Nanobody design against 4-vinyl reductase 4VR from Hippea

Target sequence: MDKKLKEVCLDVDTECVLSHICYRYAAMVMSGLVEALEYFGGKQGTKVLRRILAKRIPMEMMEAMEVDPSLLKKFTKEDISKLLPEMIKSKGGPDLSIDMLSDGQIKFTLNECHFLPYSKSKGFCNITAGLMLGFAQMLSGKPMDIEEIQTIAKGGENCVFIAKPKF

Starting nanobody sequence: QVQLQESGGGLVQAGGSLRLSCAASGNTSYIDTVGWYRQAPGKEREFVAGIEDGWTYYADSVKGRFTISRDNAKNTVYLQMNSLKPEDTAVYYCAAADDYDDYNYWGQGTQVTVSS

Computed backbone of the complex, before any changes:
């Protein structure tokens, strides 16, 4: 405990310790809920989770990061694909890159996983997939599907997701 | 299986309006996303509008002129097309995604012709 806390909290004060504990607890609870969705709902349950997250979380995340979504309307989709990863990283989010591909596909690459220390369940990657699907639909302006190519949690070098137009 | 039937196409003058319908039948329990695509002669099929769980999506070329809506009781999706232009001339296709079985269903298409 103390050794791990010092790795995260350079000055082991109460506020830093409580924030870290709350983050770990939230991640563990989310992992358990995703496992339950997989157990009871199978493939359908995880797809529903991804769609729900895609609709709700990107706007809520932008609000939490104090980004006015209306300002994004002033930028091209290419500009947004470069700016969004920088905004996320600046707010303590994961190292993300977004590649706008030919044929309307969008590739998301994350070089780190913030859930891995807290969860043995690989179903947790569905939360990340849902967030990337939300960004893909925002960037494309149309319904998309997302495919998990590889993830760190499942032995990959990084996490890669590809979004494609649903039709 | 799911079957899609488009209707409401036809010939209309520029500036006019049409309403397309896409009626779905069969096992529609997992059809959460429905979209309209169009294809003009010699061109690739392009996205027009989509509706997924109440959220609507529009191609830039049709925003403000077209409105997509869904009547779940009738298993029917509508595309209201206002202020039509000659460049809207195309065969319009309805598409529905069954996310449970990873199937996409397509209708046979309905012709929309906008005369100048």
């Amino acid at each position: 405990m103390d050794k791990k806390l010092k790795e995260v909290c350079l000055d082991v004060d109460t506020e830093c310790v409580l924030s870290h504990i709350c983050y770990r607890y939230a991640a563990m609870v989310m992992s358990g809920l995703v496992e339950a969705l997989e157990y009871f709902g199978g493939k359908q349950g995880t797809k529903v989770l991804r769609r729900i997250l895609a609709k709700r979380i990107p706007m809520e995340m932008m609000e939490a990061m104090e980004v006015d979504p209306s300002l994004l309307k002033k930028f091209t989709k290419e500009d947004i694909s470069k700016l969004l990863p920088e905004m996320i990283k600046s707010k303590g989010g994961p190292d993300l890159s977004i590649d706008m591909l030919s044929d309307g596909q969008i590739k998301f690459t994350l070089n780190e996983c913030h859930f891995l220390p807290y969860s043995k369940s690989k179903g947790f990657c569905n939360i990340t997939a849902g967030l990337m699907l939300g960004f893909a639909q925002m960037l494309s302006g149309k319904p998309m599907d997302i495919e998990e190519i590889q993830t760190i949690a499942k032995g990959g070098e990084n996490c890669v997701f590809i979004a494609k137009p649903k039709f | 299986q799911v079957q899609l039937q488009e209707s409401g196409g036809g010939l209309v003058q520029a500036g006019g309006s049409l309403r397309l319908s896409c009626a779905a039948s069969g096992n529609t329990s997992y059809i959460d996303t429905v979209g309209w695509y169009r294809q003009a002669p010699g061109k690739e099929r392009e996205f027009v509008a989509g509706i997924e769980d109440g959220w609507t999506y529009y191609a830039d070329s049709v925003k403000g002129r077209f409105t997509i809506s869904r009547d779940n009781a009738k298993n029917t999706v509508y595309l209201q097309m206002n202020s039509l232009k000659p460049e809207d001339t195309a065969v319009y296709y309805c598409a529905a995604a069954d996310d449970y079985d990873d199937y996409n269903y397509w209708g046979q298409g309905t012709q929309v012709t906008v005369s100048s």

All structures and binding effects described here are predicted by computation, not measured.

1. Problem: The starting nanobody is the first template, meaning the best design so far. What does Y30W + Y57D + D99W do to it? Solution: Predicted binding is about the same, so the template stays. The binder shifts, position 30 leaves target Q44, and position 57 keeps only target K142. Binder W99 trades salt bridges to target R51 and K166 for hydrophobic contact with V48 and I52, which may offset the losses.

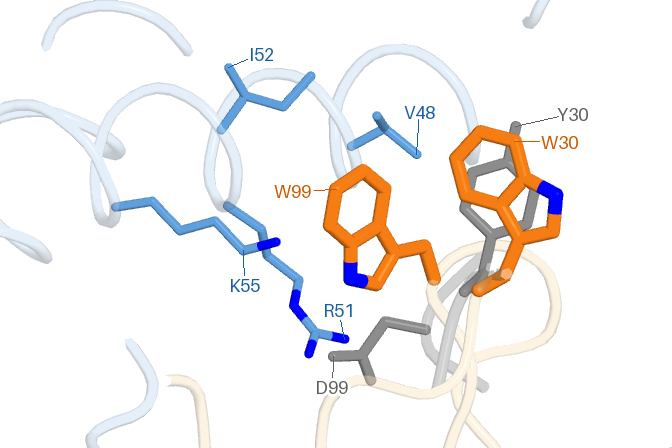
D99W and Y30W near target V48, R51, I52 and K55, with the old binder overlaid on the new pose, old side chains gray, new ones orange and target residues blue. Throughout, dashed lines are the polar contacts of just the one model drawn; only those that persist from model to model count as bonds in the text.

2. Problem: How does D32E + G35E + Y57F fare? Solution: Predicted binding is much weaker, and the swaps are dropped. The variant cannot be placed reliably on the target. Binder G35 lies at the edge of target F167, so a charged glutamate might fit poorly there, but this trial does not separate the swaps.

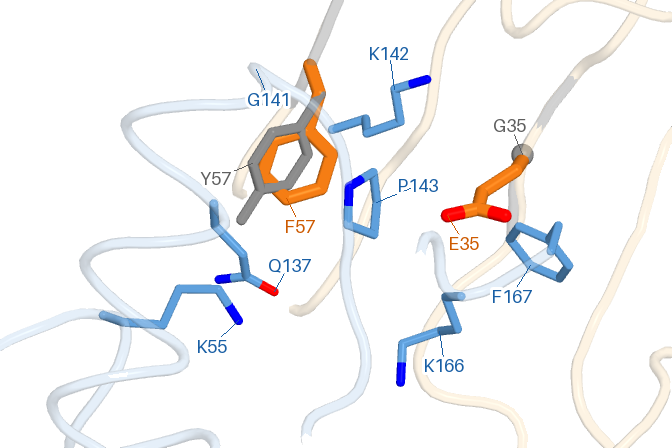
Y57F and G35E overlaid on the earlier pose, near target Q137, P143 and F167.

3. Problem: What follows from N104M in CDR3? Solution: It is predicted to be highly deleterious, and N104 stays. The asparagine hydrogen-bonds to the backbone of target K166 and rests against F167. Methionine lacks the amide for that bond, which may explain why no dependable binding arrangement emerges.

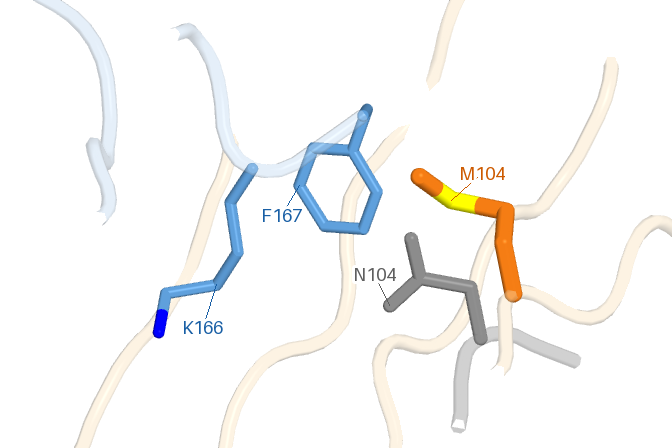
N104M beside target K166 and F167.

4. Problem: What is the effect of A97F in CDR3? Solution: Predicted affinity is higher, and this becomes the template. Phenylalanine keeps alanine's contacts with target K166 and F167 and also reaches D145, suggesting that the ring fills spare room. Hydrogen bonds appear from binder T33 to target K166 and from binder Y37 to the backbone of target F167, along with a backbone bond between binder Y100 and target K43.

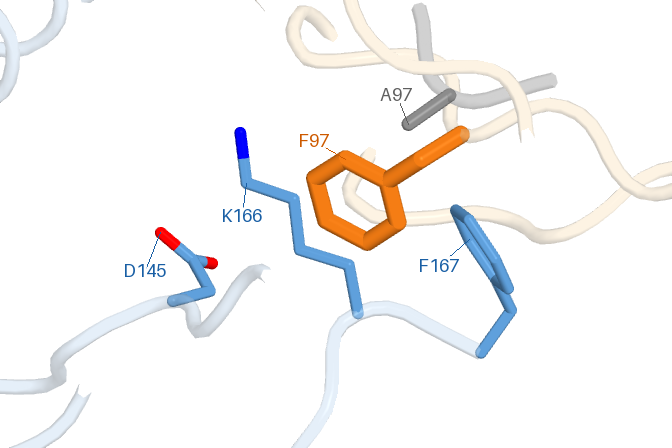
A97F with target D145, K166 and F167.

5. Problem: How does D32H in CDR1 compare with the template? Solution: The swap is predicted to be beneficial and is carried forward. Histidine still lies against target R51 but gives up the salt bridge. Binder Y57 gains packing with target Q137, while binder D99 loses its bridge to target K166. These contacts do not readily explain the gain.

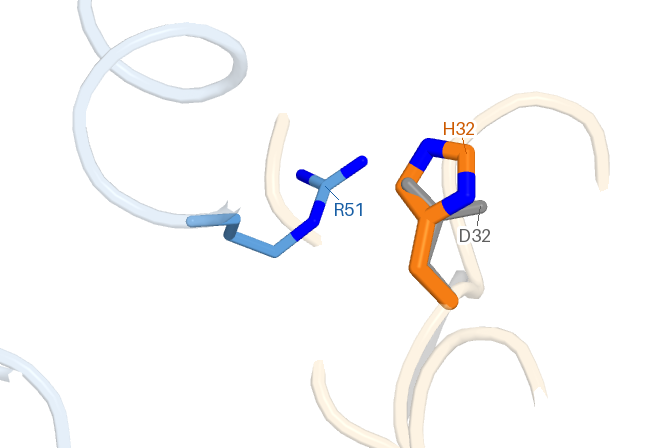
D32H next to target R51.

6. Problem: What happens with Y57R in CDR2? Solution: Predicted affinity is far lower, so the template is unchanged. Tyrosine hydrogen-bonds to target Q137 and covers the loop of G141, K142 and P143, whereas the arginine variant finds no convincing placement. A flexible, positive side chain probably replaces the ring poorly beside a lysine.

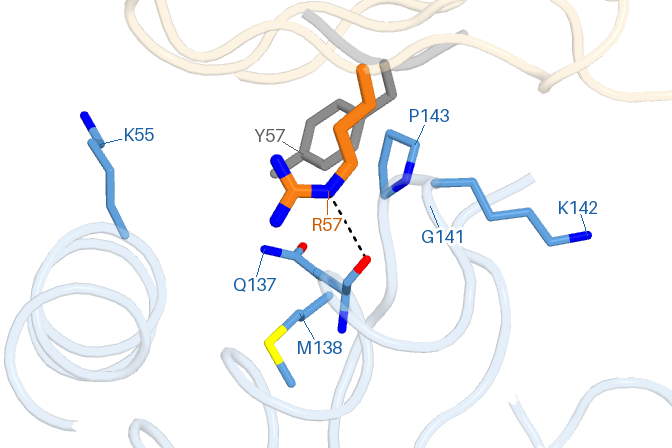
Y57R among target K55, Q137, M138, G141, K142 and P143.

7. Problem: What does W55E in CDR2 do? Solution: It is predicted to be very harmful and is not kept. Tryptophan leans on target K55, but glutamate holds no lasting contact despite its complementary charge. The binder moves, separating its Y30 from target Q44 and its T33 from target P143. In this template, contact at position 55 may help fix the orientation.

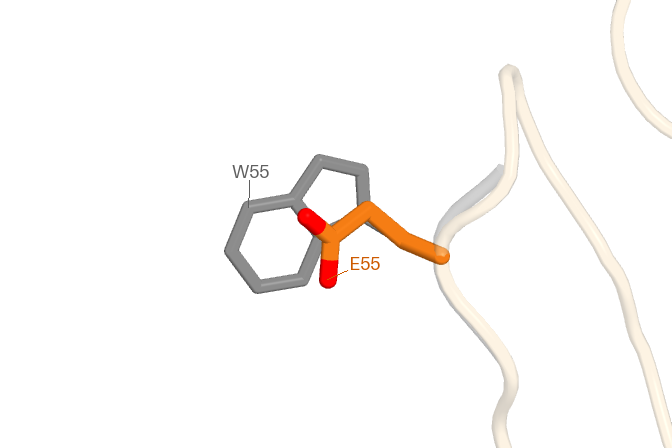
W55E, with the old binder overlaid on the new pose and no target residue near enough to draw.

8. Problem: How does Y57N fare? Solution: Predicted binding is far weaker, and the template stands. The modelled placement becomes uncertain. Asparagine can form hydrogen bonds, but it is probably too small to cover target Q137 and the G141 to P143 loop as the ring does.

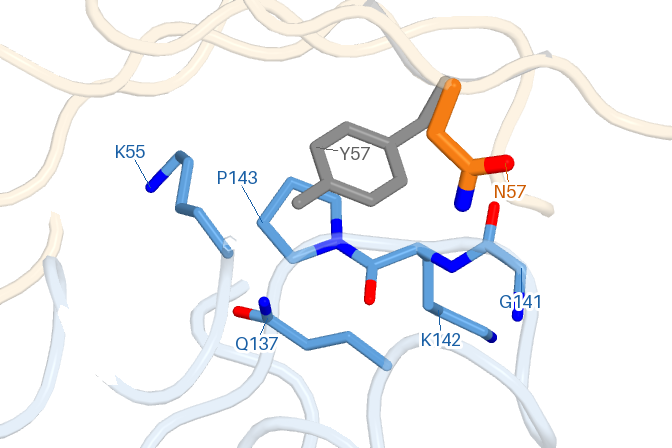
Y57N overlaid on the earlier pose, near target Q137, G141, K142 and P143.

9. Problem: What results from W55Q + Y57F + Y100D? Solution: The combination is predicted to be neutral and is not adopted. Binder Q55 stays against target K55, and binder F57 preserves the ring's packing without the hydrogen bond to target Q137. In CDR3, D100 makes a backbone hydrogen bond with target K43, which tyrosine only grazes. The hydroxyl at position 57 seems dispensable here.

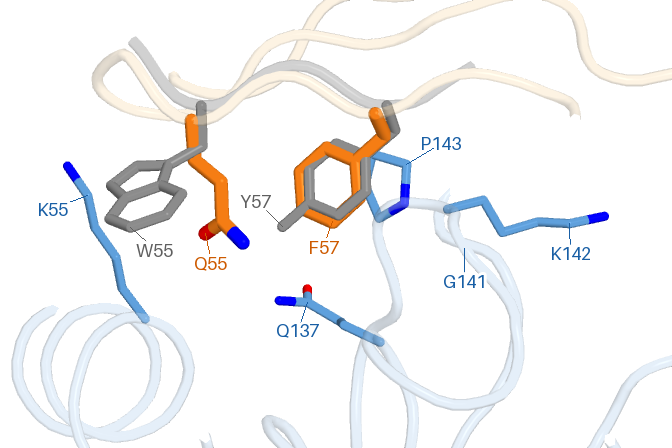
Y57F and W55Q with target K55, Q137, G141, K142 and P143.

10. Problem: How does W55L + Y58P + Y100F compare? Solution: Predicted affinity is much lower, so the swaps are discarded. Binder F100 settles against target Q44, but binder L55 loses target K55, and position 58 loses its faint contact with target G141. Framework W106 also parts from target F167. Proline may distort CDR2, though no swap can be blamed individually.

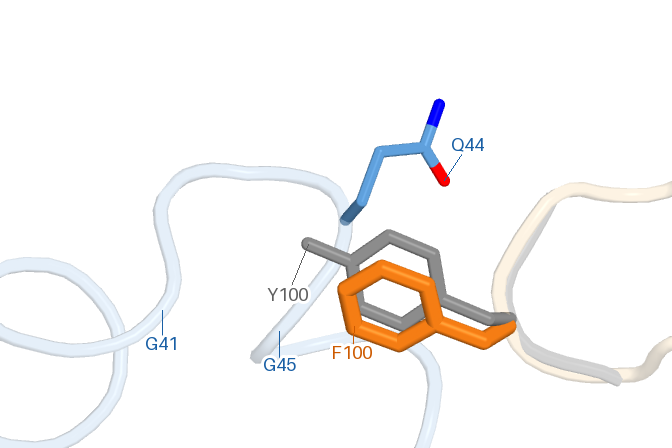
Y100F near target G41, Q44 and G45, with the old binder overlaid on the new pose.

11. Problem: What is the effect of Y57F + Y100D + Y103T? Solution: Predicted binding is stronger, and all three swaps enter the template. Binder F57 retains the ring's packing, while backbone hydrogen bonds link binder D100 to target K43 and binder E52 to target K55. Position 103 in CDR3 has no persistent target contact before or after. Comparison with trial 9 suggests that keeping W55, adding T103 or both matter, without showing which.

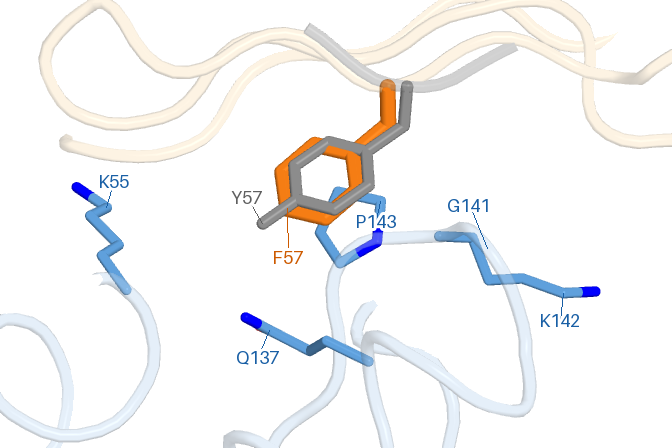
Y57F with target K55, Q137, G141, K142 and P143.

12. Problem: What follows from G54D in CDR2? Solution: Predicted affinity is essentially unchanged, and G54 stays. Where glycine has no regular partner, aspartate forms a salt bridge with target K55. However, binder D53 loses its own bridge to that lysine and binder E52 its backbone bond, so the swap appears merely to exchange partners.

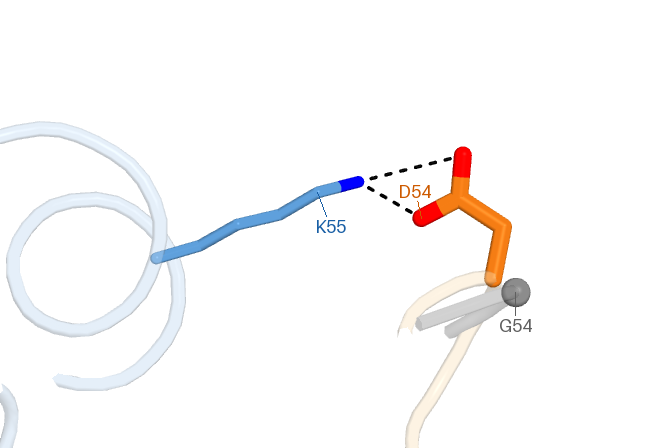
G54D beside target K55.

13. Problem: What does W55E do in the present template? Solution: It is predicted to be harmless but brings no gain, so W55 remains. Glutamate now maintains contact with target K55, although binder E52 and D53 lose their bonds to that residue. The contrast with trial 7 implies that the swaps from trial 11 together make this position more tolerant.

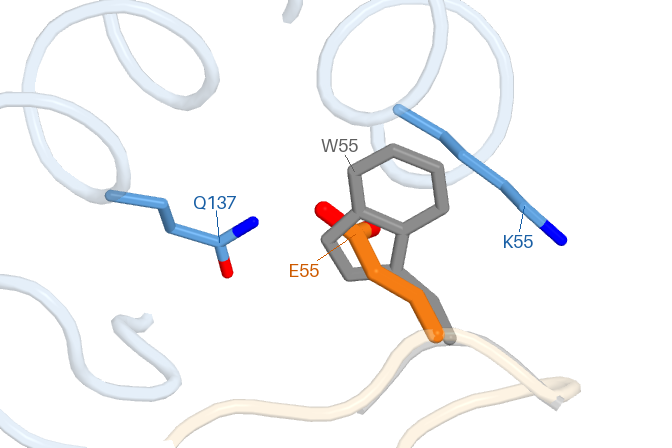
W55E with target K55 and Q137.

14. Problem: How does T33D in CDR1 fare? Solution: Predicted binding is weaker, and T33 is retained. Aspartate replaces threonine's hydrogen bond to target K166 with a salt bridge and still meets target F167, but it loses P143. Threonine's methyl-bearing shape may be worth more here than a charge pair.

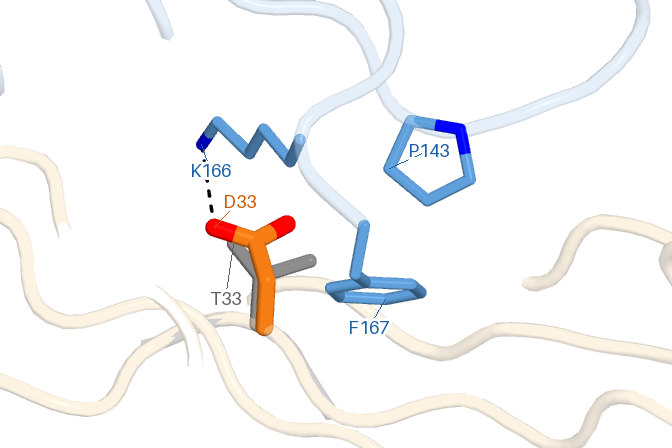
T33D among target P143, K166 and F167.

15. Problem: What happens with D101T in CDR3? Solution: The swap is predicted to be neutral, leaving the template as it is. Both side chains only brush target K43, so the charge probably contributes little.

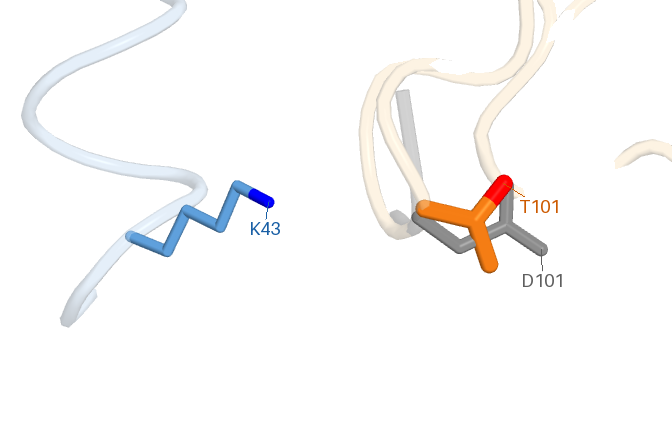
D101T near target K43.

The best design overall is the template from trial 11, carrying D32H + Y57F + A97F + Y100D + Y103T. Its predicted binding is much stronger than that of the starting nanobody, and its interface is modelled with confidence.

Final sequence: QVQLQESGGGLVQAGGSLRLSCAASGNTSYIHTVGWYRQAPGKEREFVAGIEDGWTFYADSVKGRFTISRDNAKNTVYLQMNSLKPEDTAVYYCAAFDDDDDTNYWGQGTQVTVSS

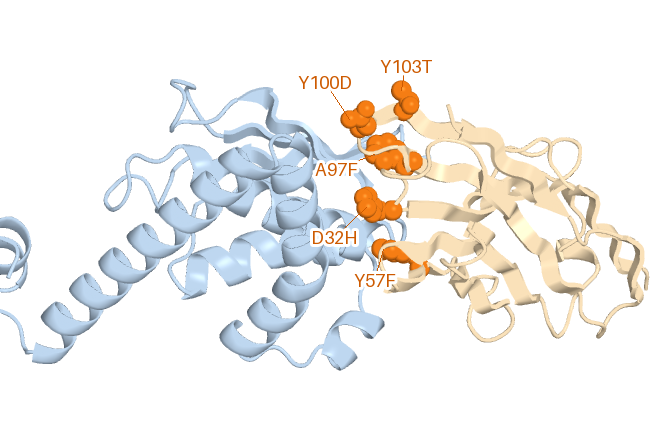
The whole final complex, with the target pale blue, the binder pale orange and side chains that differ from the start as orange spheres.

The predictions favor a binder that encloses the target's terminal K166 and F167. That means phenylalanine at binder position 97 and hydrogen bonding from T33 and N104, with framework Y37 and W106 alongside. They also favor an aromatic ring at binder position 57, with or without a hydroxyl, over the target's G141 to P143 loop. Acidic binder residues E52, D53, D99 and D102 pair with the target's lysines and R51, although histidine is preferred to aspartate at binder position 32. Tryptophan is the safer choice at position 55, and D100 and T103 are supported only in combination with F57.

The predictions argue against N104M, T33D, and Y57R or Y57N, and cast doubt on G35E and Y58P, which appear only alongside other swaps. Although this target surface is rich in positive charge, a new salt bridge does not by itself raise predicted affinity in these trials, and preserving close packing appears to matter more.